Designing a minibinder against a resolvase/invertase-type recombinase domain

The target was the catalytic domain of a resolvase/invertase-type recombinase from Erysipelotrichales.

Target sequence: MKQQRAWIHCRVLAESSRNLLNYQEEVLSNLADDNNLKIVGVTKSISSGKNFNSFDMQKLITHIKRHDIDIILVTSRKRISIYDDLYEEFEMLCKMHDVLIISLKDIEDIISNIFSNC

The starting binder had 65 residues and two helices: MSEEEEFEELLEELMRRFRRFFDELEETLRELVPSEEQLEKYQAIAYPFFEKRMRREIRRRLRRR

Folding the sequences together gives this model.
């Protein structure tokens, strides 16, 4: 079985929330380990999420374009961008380079919907 | 029925609902975004994650009974 290469991306708005970067990394690392994913990179950014100008986002984009990544792991879409149209732009870039984005919140929302219909 | 049997029956039912949800989503998504290969990768990660969360939630509900 070919091991998929995963990149973990974490973002918070302010230095005061730095502990949440460690939380994001921990839960995503557990997901990667549970699925036998090879963690090939981690970005932990303190930035607004309003553009892709941060050093960490540019680093991630560079590795996407180099085809170094199979899967990007985030806790929510907002870790990539707080604006839906900008997120869709990033999603299109990932699709062009055969990179799958997995957001834990997307999966948890599916779970919540299923439990609500129980 | 034992508690373990009740647990497994609940888990099987919830996994069937989750699988049905993805089957319906797959029909929609073929028009939208992921390739079939990427959808398979997504499901391979999402199904074990979902099962793990369902087992935890079922244990919580059975304990509170």
């Amino acid at each position: 079985m070919k091991q998929q290469r995963a990149w973990i991306h974490c973002r918070v708005l302010a230095e005061s929330s730095r502990n949440l970067l460690n939380y994001q990394e921990e839960v995503l690392s557990n997901l990667a380990d549970d699925n036998n994913l090879k963690i090939v990179g981690v970005t932990k950014s303190i930035s607004s999420g309003k553009n892709f100008n941060s050093f960490d986002m540019q680093k991630l984009i560079t590795h996407i374009k180099r085809h170094d990544i199979d899967i990007i792991l985030v806790t929510s879409r907002k870790r990539i961008s707080i604006y839906d149209d900008l997120y869709e732009e990033f999603e299109m870039l990932c699709k062009m380079h055969d990179v799958l984005i997995i957001s834990l919140k997307d999966i948890e929302d599916i779970i919540s919907n299923i439990f609500s219909n129980c | 029925m034992s508690e373990e049997e009740e647990f497994e029956e609940l888990l099987e039912e919830l996994m069937r609902r989750f699988r049905r949800f993805f089957d319906e989503l797959e029909e929609t998504l073929r028009e939208l975004v992921p390739s079939e290969e990427q959808l398979e990768k997504y499901q391979a990660i999402a199904y074990p994650f979902f099962e793990k969360r369902m087992r935890r939630e079922i244990r919580r509900r059975l304990r509170r009974r």

The site included a nonpolar helical face near the target's C-terminus (I107, I110, I111, I114, F115), strand residues L100 and I102, and the helix bearing L31, D34 and N35. All structures and binding effects here were predicted by computer, and none is an experimental finding. Edits always refer to the binder, and each step started from the best design so far.

Step 1 was E13G/L14Y/P48V, and the predicted verdict on binding was an improvement. Binder Y14 lay against target F115, as the leucine had, and position 13 made no lasting contact. In the second helix, V48 settled against target N35, which the proline had only grazed. Removing a helix proline and pairing aromatic rings could both have helped. All three edits were carried forward.

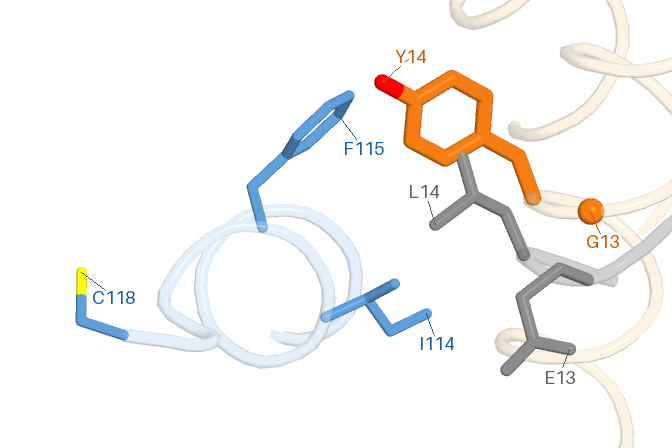
L14Y and E13G near target I114, F115 and C118, with old side chains gray, new ones orange and target residues blue. Throughout, dashed lines are the polar contacts of just the one model drawn; only those that persist from model to model count as bonds in the text.

With F21Y/E24G/F49H in step 2, the binder was predicted to grip about as tightly as the best design so far. Y21 added a hydrogen bond to target N113, while position 24 stayed clear of the target. H49 gave up target L31 and I111 but hydrogen-bonded to E108. Polar gains may have offset nonpolar losses. The edits were not kept.

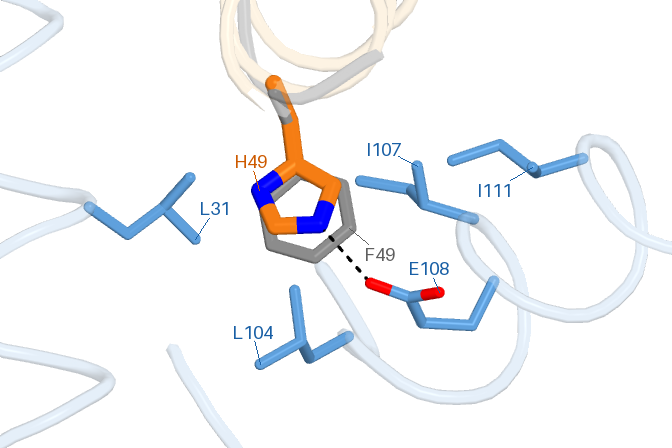
F49H beside target L31, L104, I107, E108 and I111.

Step 3 put F21W/Y42F/V48S on the binder, and predicted binding went down. W21 lost touch with target N113, and the smaller, polar S48 only skimmed D34 and N35. F42 still covered target L100 and I102, so its contacts showed no cost of losing the hydroxyl. The variant was dropped.

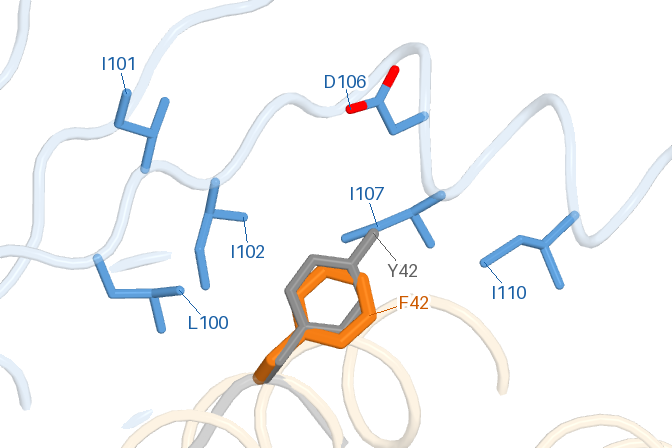
Y42F beside target L100, I102 and I110.

Once P34L/I45T was made in step 4, the modelled interaction was severely undermined, and no reliable complex emerged. The binder's loop proline had rested on target K95, and I45 had nestled among target L31, N35 and I102. A looser loop or a smaller, more polar residue in that niche could have been responsible. Neither edit was kept.

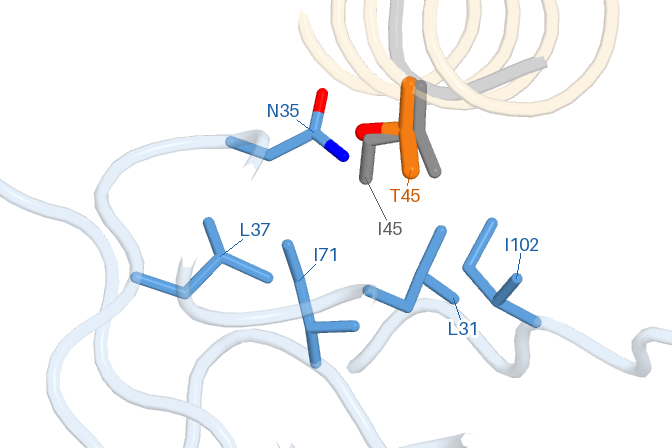
I45T overlaid on the earlier design's pose, near target L31, N35 and I102.

For step 5, R17P/F49W/R53A, the computed verdict was worse binding. P17, an awkward residue within a helix, lost arginine's hydrogen bond to the backbone of target I114. A53 lost both the salt bridge to target E108 and the contact with I111, while W49 retained target L31, L104 and I107. The set was discarded.

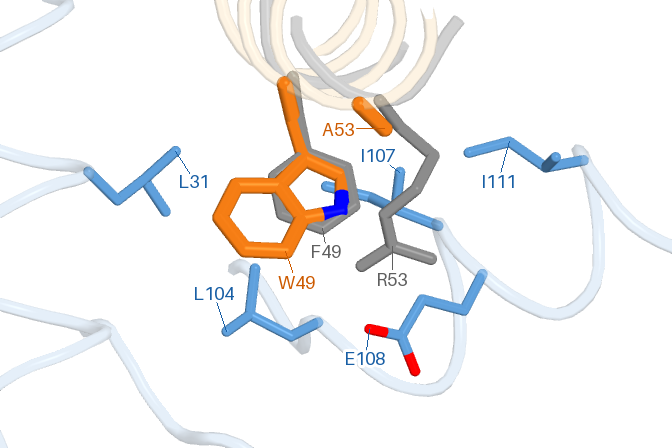
F49W and R53A beside target L31, L104, I107, E108 and I111.

With Y14L/F50K/R53Y in step 6, the binder was expected to grip far more loosely, and it could not be placed with confidence. The original side chains had covered target F115, I111 and I114 and paired with E108. Putting a charged lysine against isoleucines was a plausible cause, though not isolated. The edits were dropped.

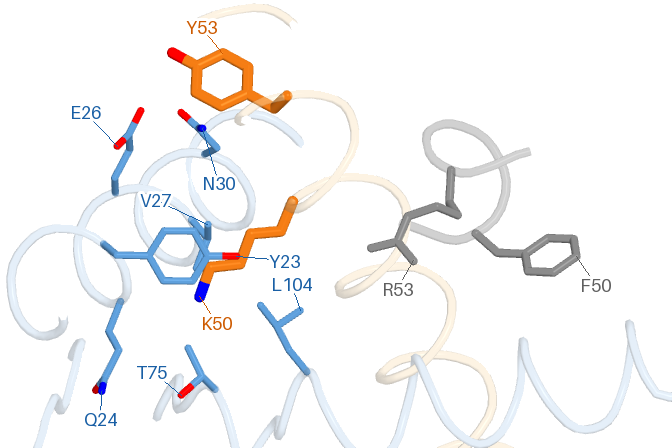
R53Y and F50K overlaid on the earlier design's pose, with target Y23, Q24, E26, V27 and N30.

Step 7 put F18M/K41E/R53Y on the binder, and predicted binding fell sharply, again without a dependable structure. Binder F18 had leaned on target I114, and K41 had hydrogen-bonded to target Q4. Losing a ring, reversing a charge and replacing R53 could each have contributed. Nothing was carried forward.

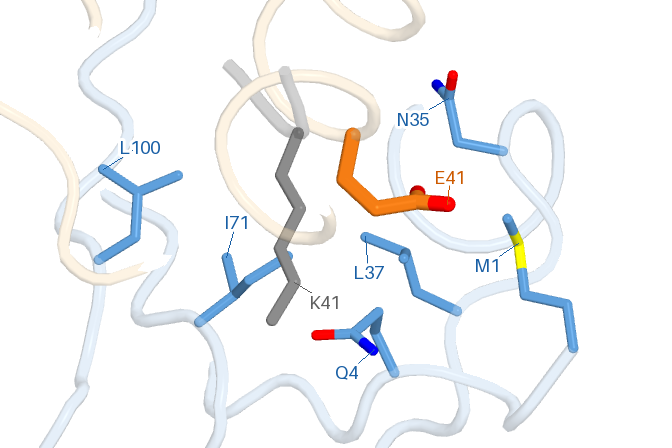
K41E with target Q4, N35, L37, I71 and L100.

Once R17Q/A46P/M54I was made in step 8, the predicted interaction was badly weakened, leaving the binding mode uncertain. The replaced residues had touched target I114, I107 and F115, respectively. A proline at 46 may have distorted the second helix in the middle of its binding face. This set was also dropped.

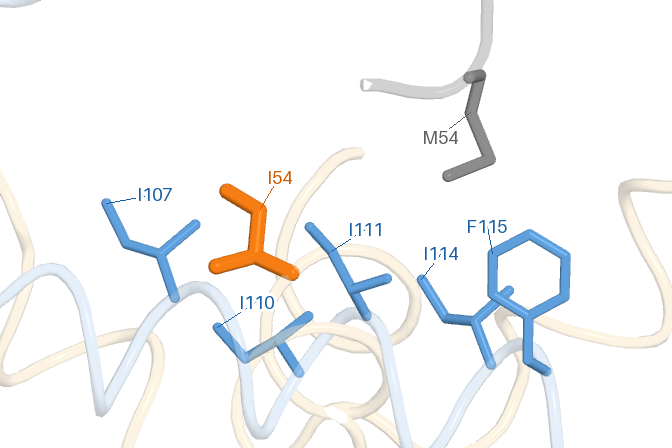
M54I overlaid on the earlier design's pose, near target I111, I114 and F115.

For step 9, Q38L/V48I, the modelled verdict was worse binding. L38 still met target L100 but could not make glutamine's hydrogen bond to the D98 backbone, and the bond from binder K41 to target Q4 also disappeared. I48, although larger than valine, only brushed target D34 and N35. The pair was not kept.

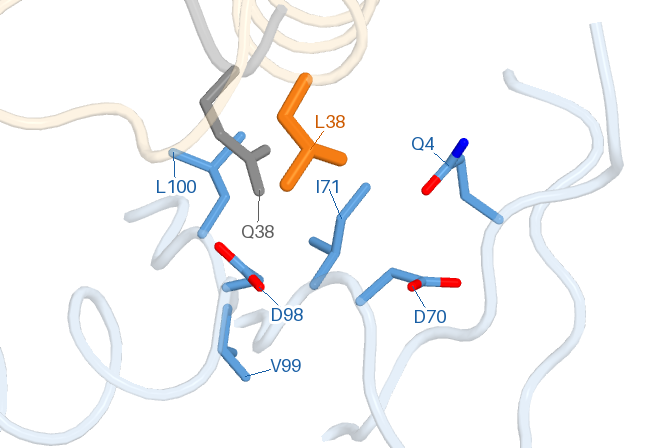
Q38L beside target Q4, D98, V99 and L100.

With L32Q/F49W in step 10, the binder was predicted to grip more tightly. Q32, at the end of the first helix, lay lightly against target R77, E91 and K95, a charged patch that should suit glutamine better than leucine. W49 traded target I111 for V27 and hydrogen-bonded to E108. The same tryptophan had been in the weaker variant of step 5, so its effect was unresolved. Both edits were carried forward.

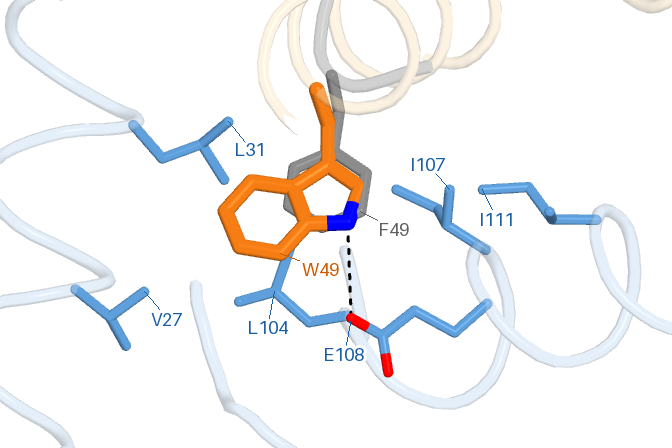
F49W beside target V27, L31, L104, I107 and E108.

Step 11 put E31Y/R53Y on the binder, and predicted binding went down. Y31 was as marginal against target K95 as the glutamate had been. Y53 reached target I111 but gave up the salt bridge to E108, and binder W49 lost its hydrogen bond to that same residue. Leaving E108 without these partners may have been costly. The edits were set aside.

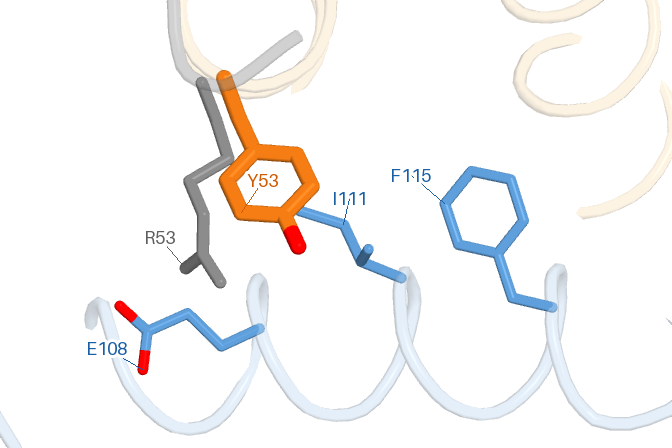
R53Y beside target E108, I111 and F115.

Once R17H/A44Y was made in step 12, the modelled interaction was about as strong as before. H17 kept target I114 and F115 but not C118, and Y44, like alanine, scarcely reached target N35. Binder F21 gained nonpolar contacts as F18 and F22 lost some, perhaps an even trade. The best design so far stood.

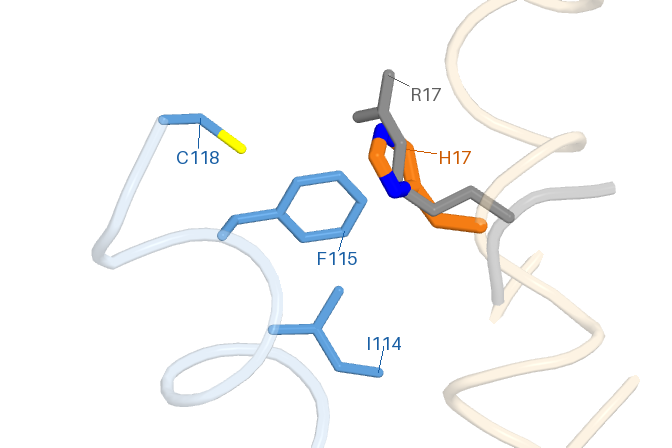
R17H beside target I114, F115 and C118.

For step 13, F21Y/E27P/A46T, the predicted verdict was steady binding. Y21 again hydrogen-bonded to target N113 and added I110, while T46 met target I110 in place of I107. P27 had no lasting target contact, but a proline in the first helix might have cancelled a gain. The edits were not adopted.

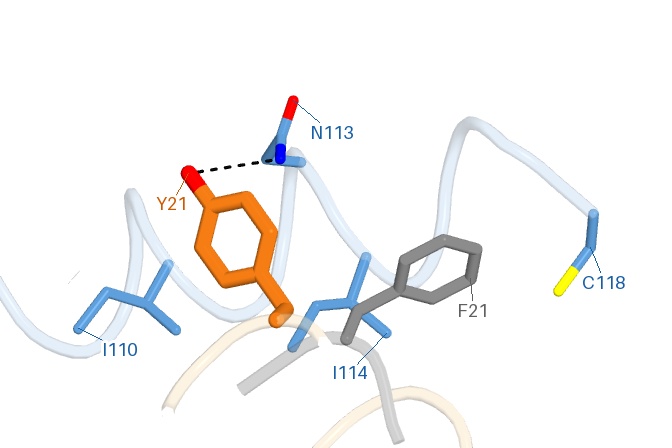
F21Y beside target I110, N113 and I114.

With Y14D/F18I in step 14, the binder was expected to grip more loosely. D14 hardly reached target F115, and I18 lost the ring's contacts with target I110 and I114. Shorter side chains, one of them charged, probably left this nonpolar face poorly covered. Both edits were dropped.

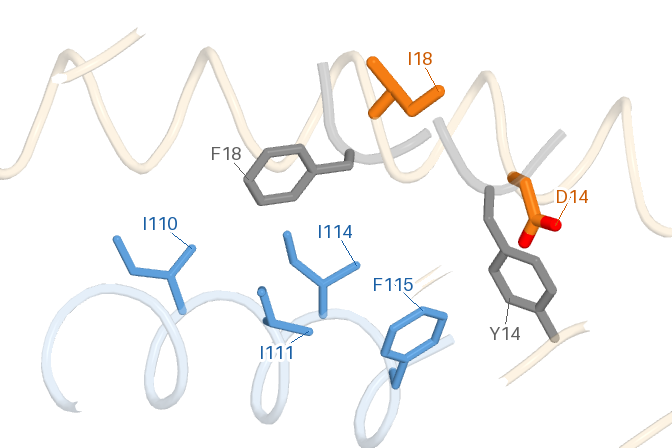
F18I and Y14D beside target I110, I111, I114 and F115.

Step 15 put Y42V/A46W/V48K on the binder, and predicted binding declined. V42 held target L100 but no longer reached I102. W46 spread over target D106, I107 and I110, and K48 left N35 to hydrogen-bond with the target's D34 backbone. Those additions apparently did not make up for the losses, which included binder Q38's bond to target D98. The set was discarded.

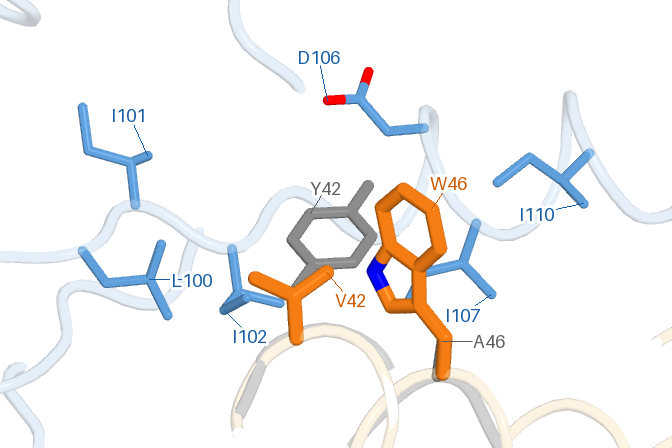
Y42V and A46W beside target L100, I102, D106, I107 and I110.

Once R53K/M54Q was made in step 16, the computed interaction was greatly weakened. Yet K53 kept the salt bridge to target E108, and Q54 still touched F115. Binder Y14, F18 and F22 lost their contacts with the target's nonpolar face, suggesting that the first helix had shifted. The local contacts did not explain so large a drop. Neither edit was kept.

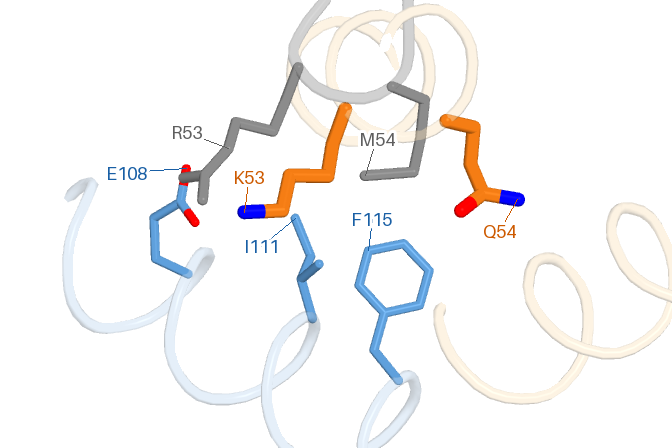
R53K and M54Q beside target E108, I111 and F115.

For step 17, F21Y/W49A, the predicted verdict was improved binding. Y21 once more lay across target I110 and I114 and hydrogen-bonded to N113. A49 surrendered nearly all of tryptophan's contacts, and binder R53 lost its salt bridge to target E108. Meanwhile, binder Y42 gained target I110, and the backbone of binder E31 hydrogen-bonded to target K95. Removing bulk may have let the binder seat differently; neither a ring at 49 nor that salt bridge appeared essential. Both edits were carried forward.

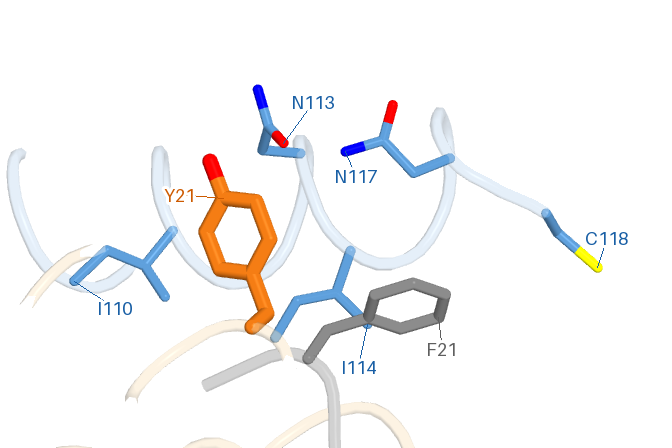
F21Y beside target I110, N113, I114 and C118.

With R17A/K41I/A46T in step 18, the binder was predicted to grip more tightly. I41 gave up the hydrogen bond to target Q4 but stayed against it and added L100, a natural partner for a nonpolar side chain. A17 made only faint contact with target I114 and C118, as did T46 with I107, I110 and I111. Elsewhere, binder Y14 gained target C118, and binder R53 hydrogen-bonded to target S112. No edit could be singled out, and all three were kept.

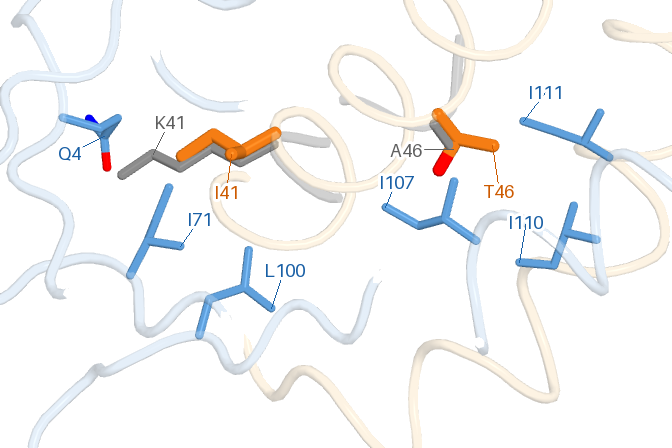
K41I and A46T beside target Q4, L100, I107, I110 and I111.

Step 19 put Q32G/Y42N/F50Y on the binder, and predicted binding went down. N42 retained target I102 but lost L100 and I110, probably being too short and polar to span them. G32 lost a faint contact with target R77, while Y50 kept target I111 and I114. The hydrogen bonds to target K95 and S112 also vanished. The edits were dropped.

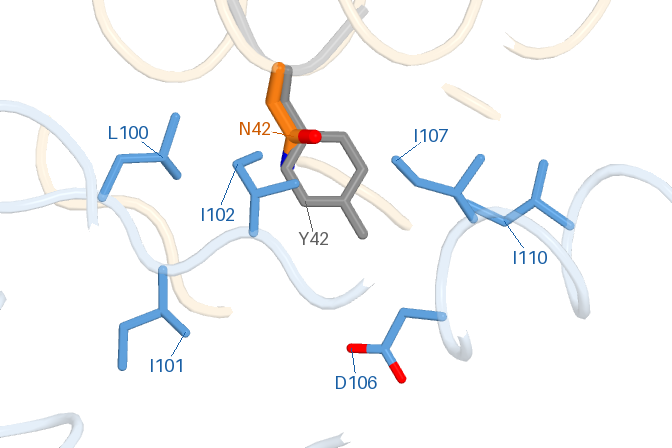
Y42N beside target L100, I102 and I110.

The best design overall came from step 18. It carried E13G/L14Y/R17A/F21Y/L32Q/K41I/A46T/P48V/F49A, had a confidently modelled interface, and was predicted to bind far better than the start.

Final sequence: MSEEEEFEELLEGYMRAFRRYFDELEETLREQVPSEEQLEIYQAITYVAFEKRMRREIRRRLRRR

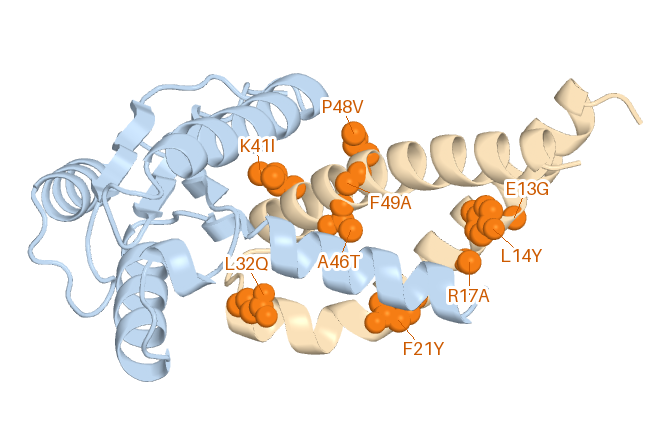
The final complex, with the target pale blue, the binder pale orange and side chains that differ from the start shown as orange spheres.

Because edits always came in groups, the preferences at single positions remain inferences. The predictions favored covering the target's I110, I111, I114 and F115 with binder aromatics Y14, F18, Y21 and F50, helped by M54, with Y21 also hydrogen-bonding to target N113. Across the target's L100, I102, L31 and N35, they favored nonpolar I41, I45 and V48 and a tyrosine at 42. Polar contacts framed these patches: binder Q38 with the target's D98 backbone, K52 with target D34, and R53 with target S112. Small residues sufficed at binder positions 17, 46 and 49.

The predictions argued against replacing binder Y42 or R53, since every variant that did so fared worse, even with phenylalanine or lysine, respectively. They also disfavored short or charged replacements at 14, 18, 45 and 50, and prolines within the helical binding faces.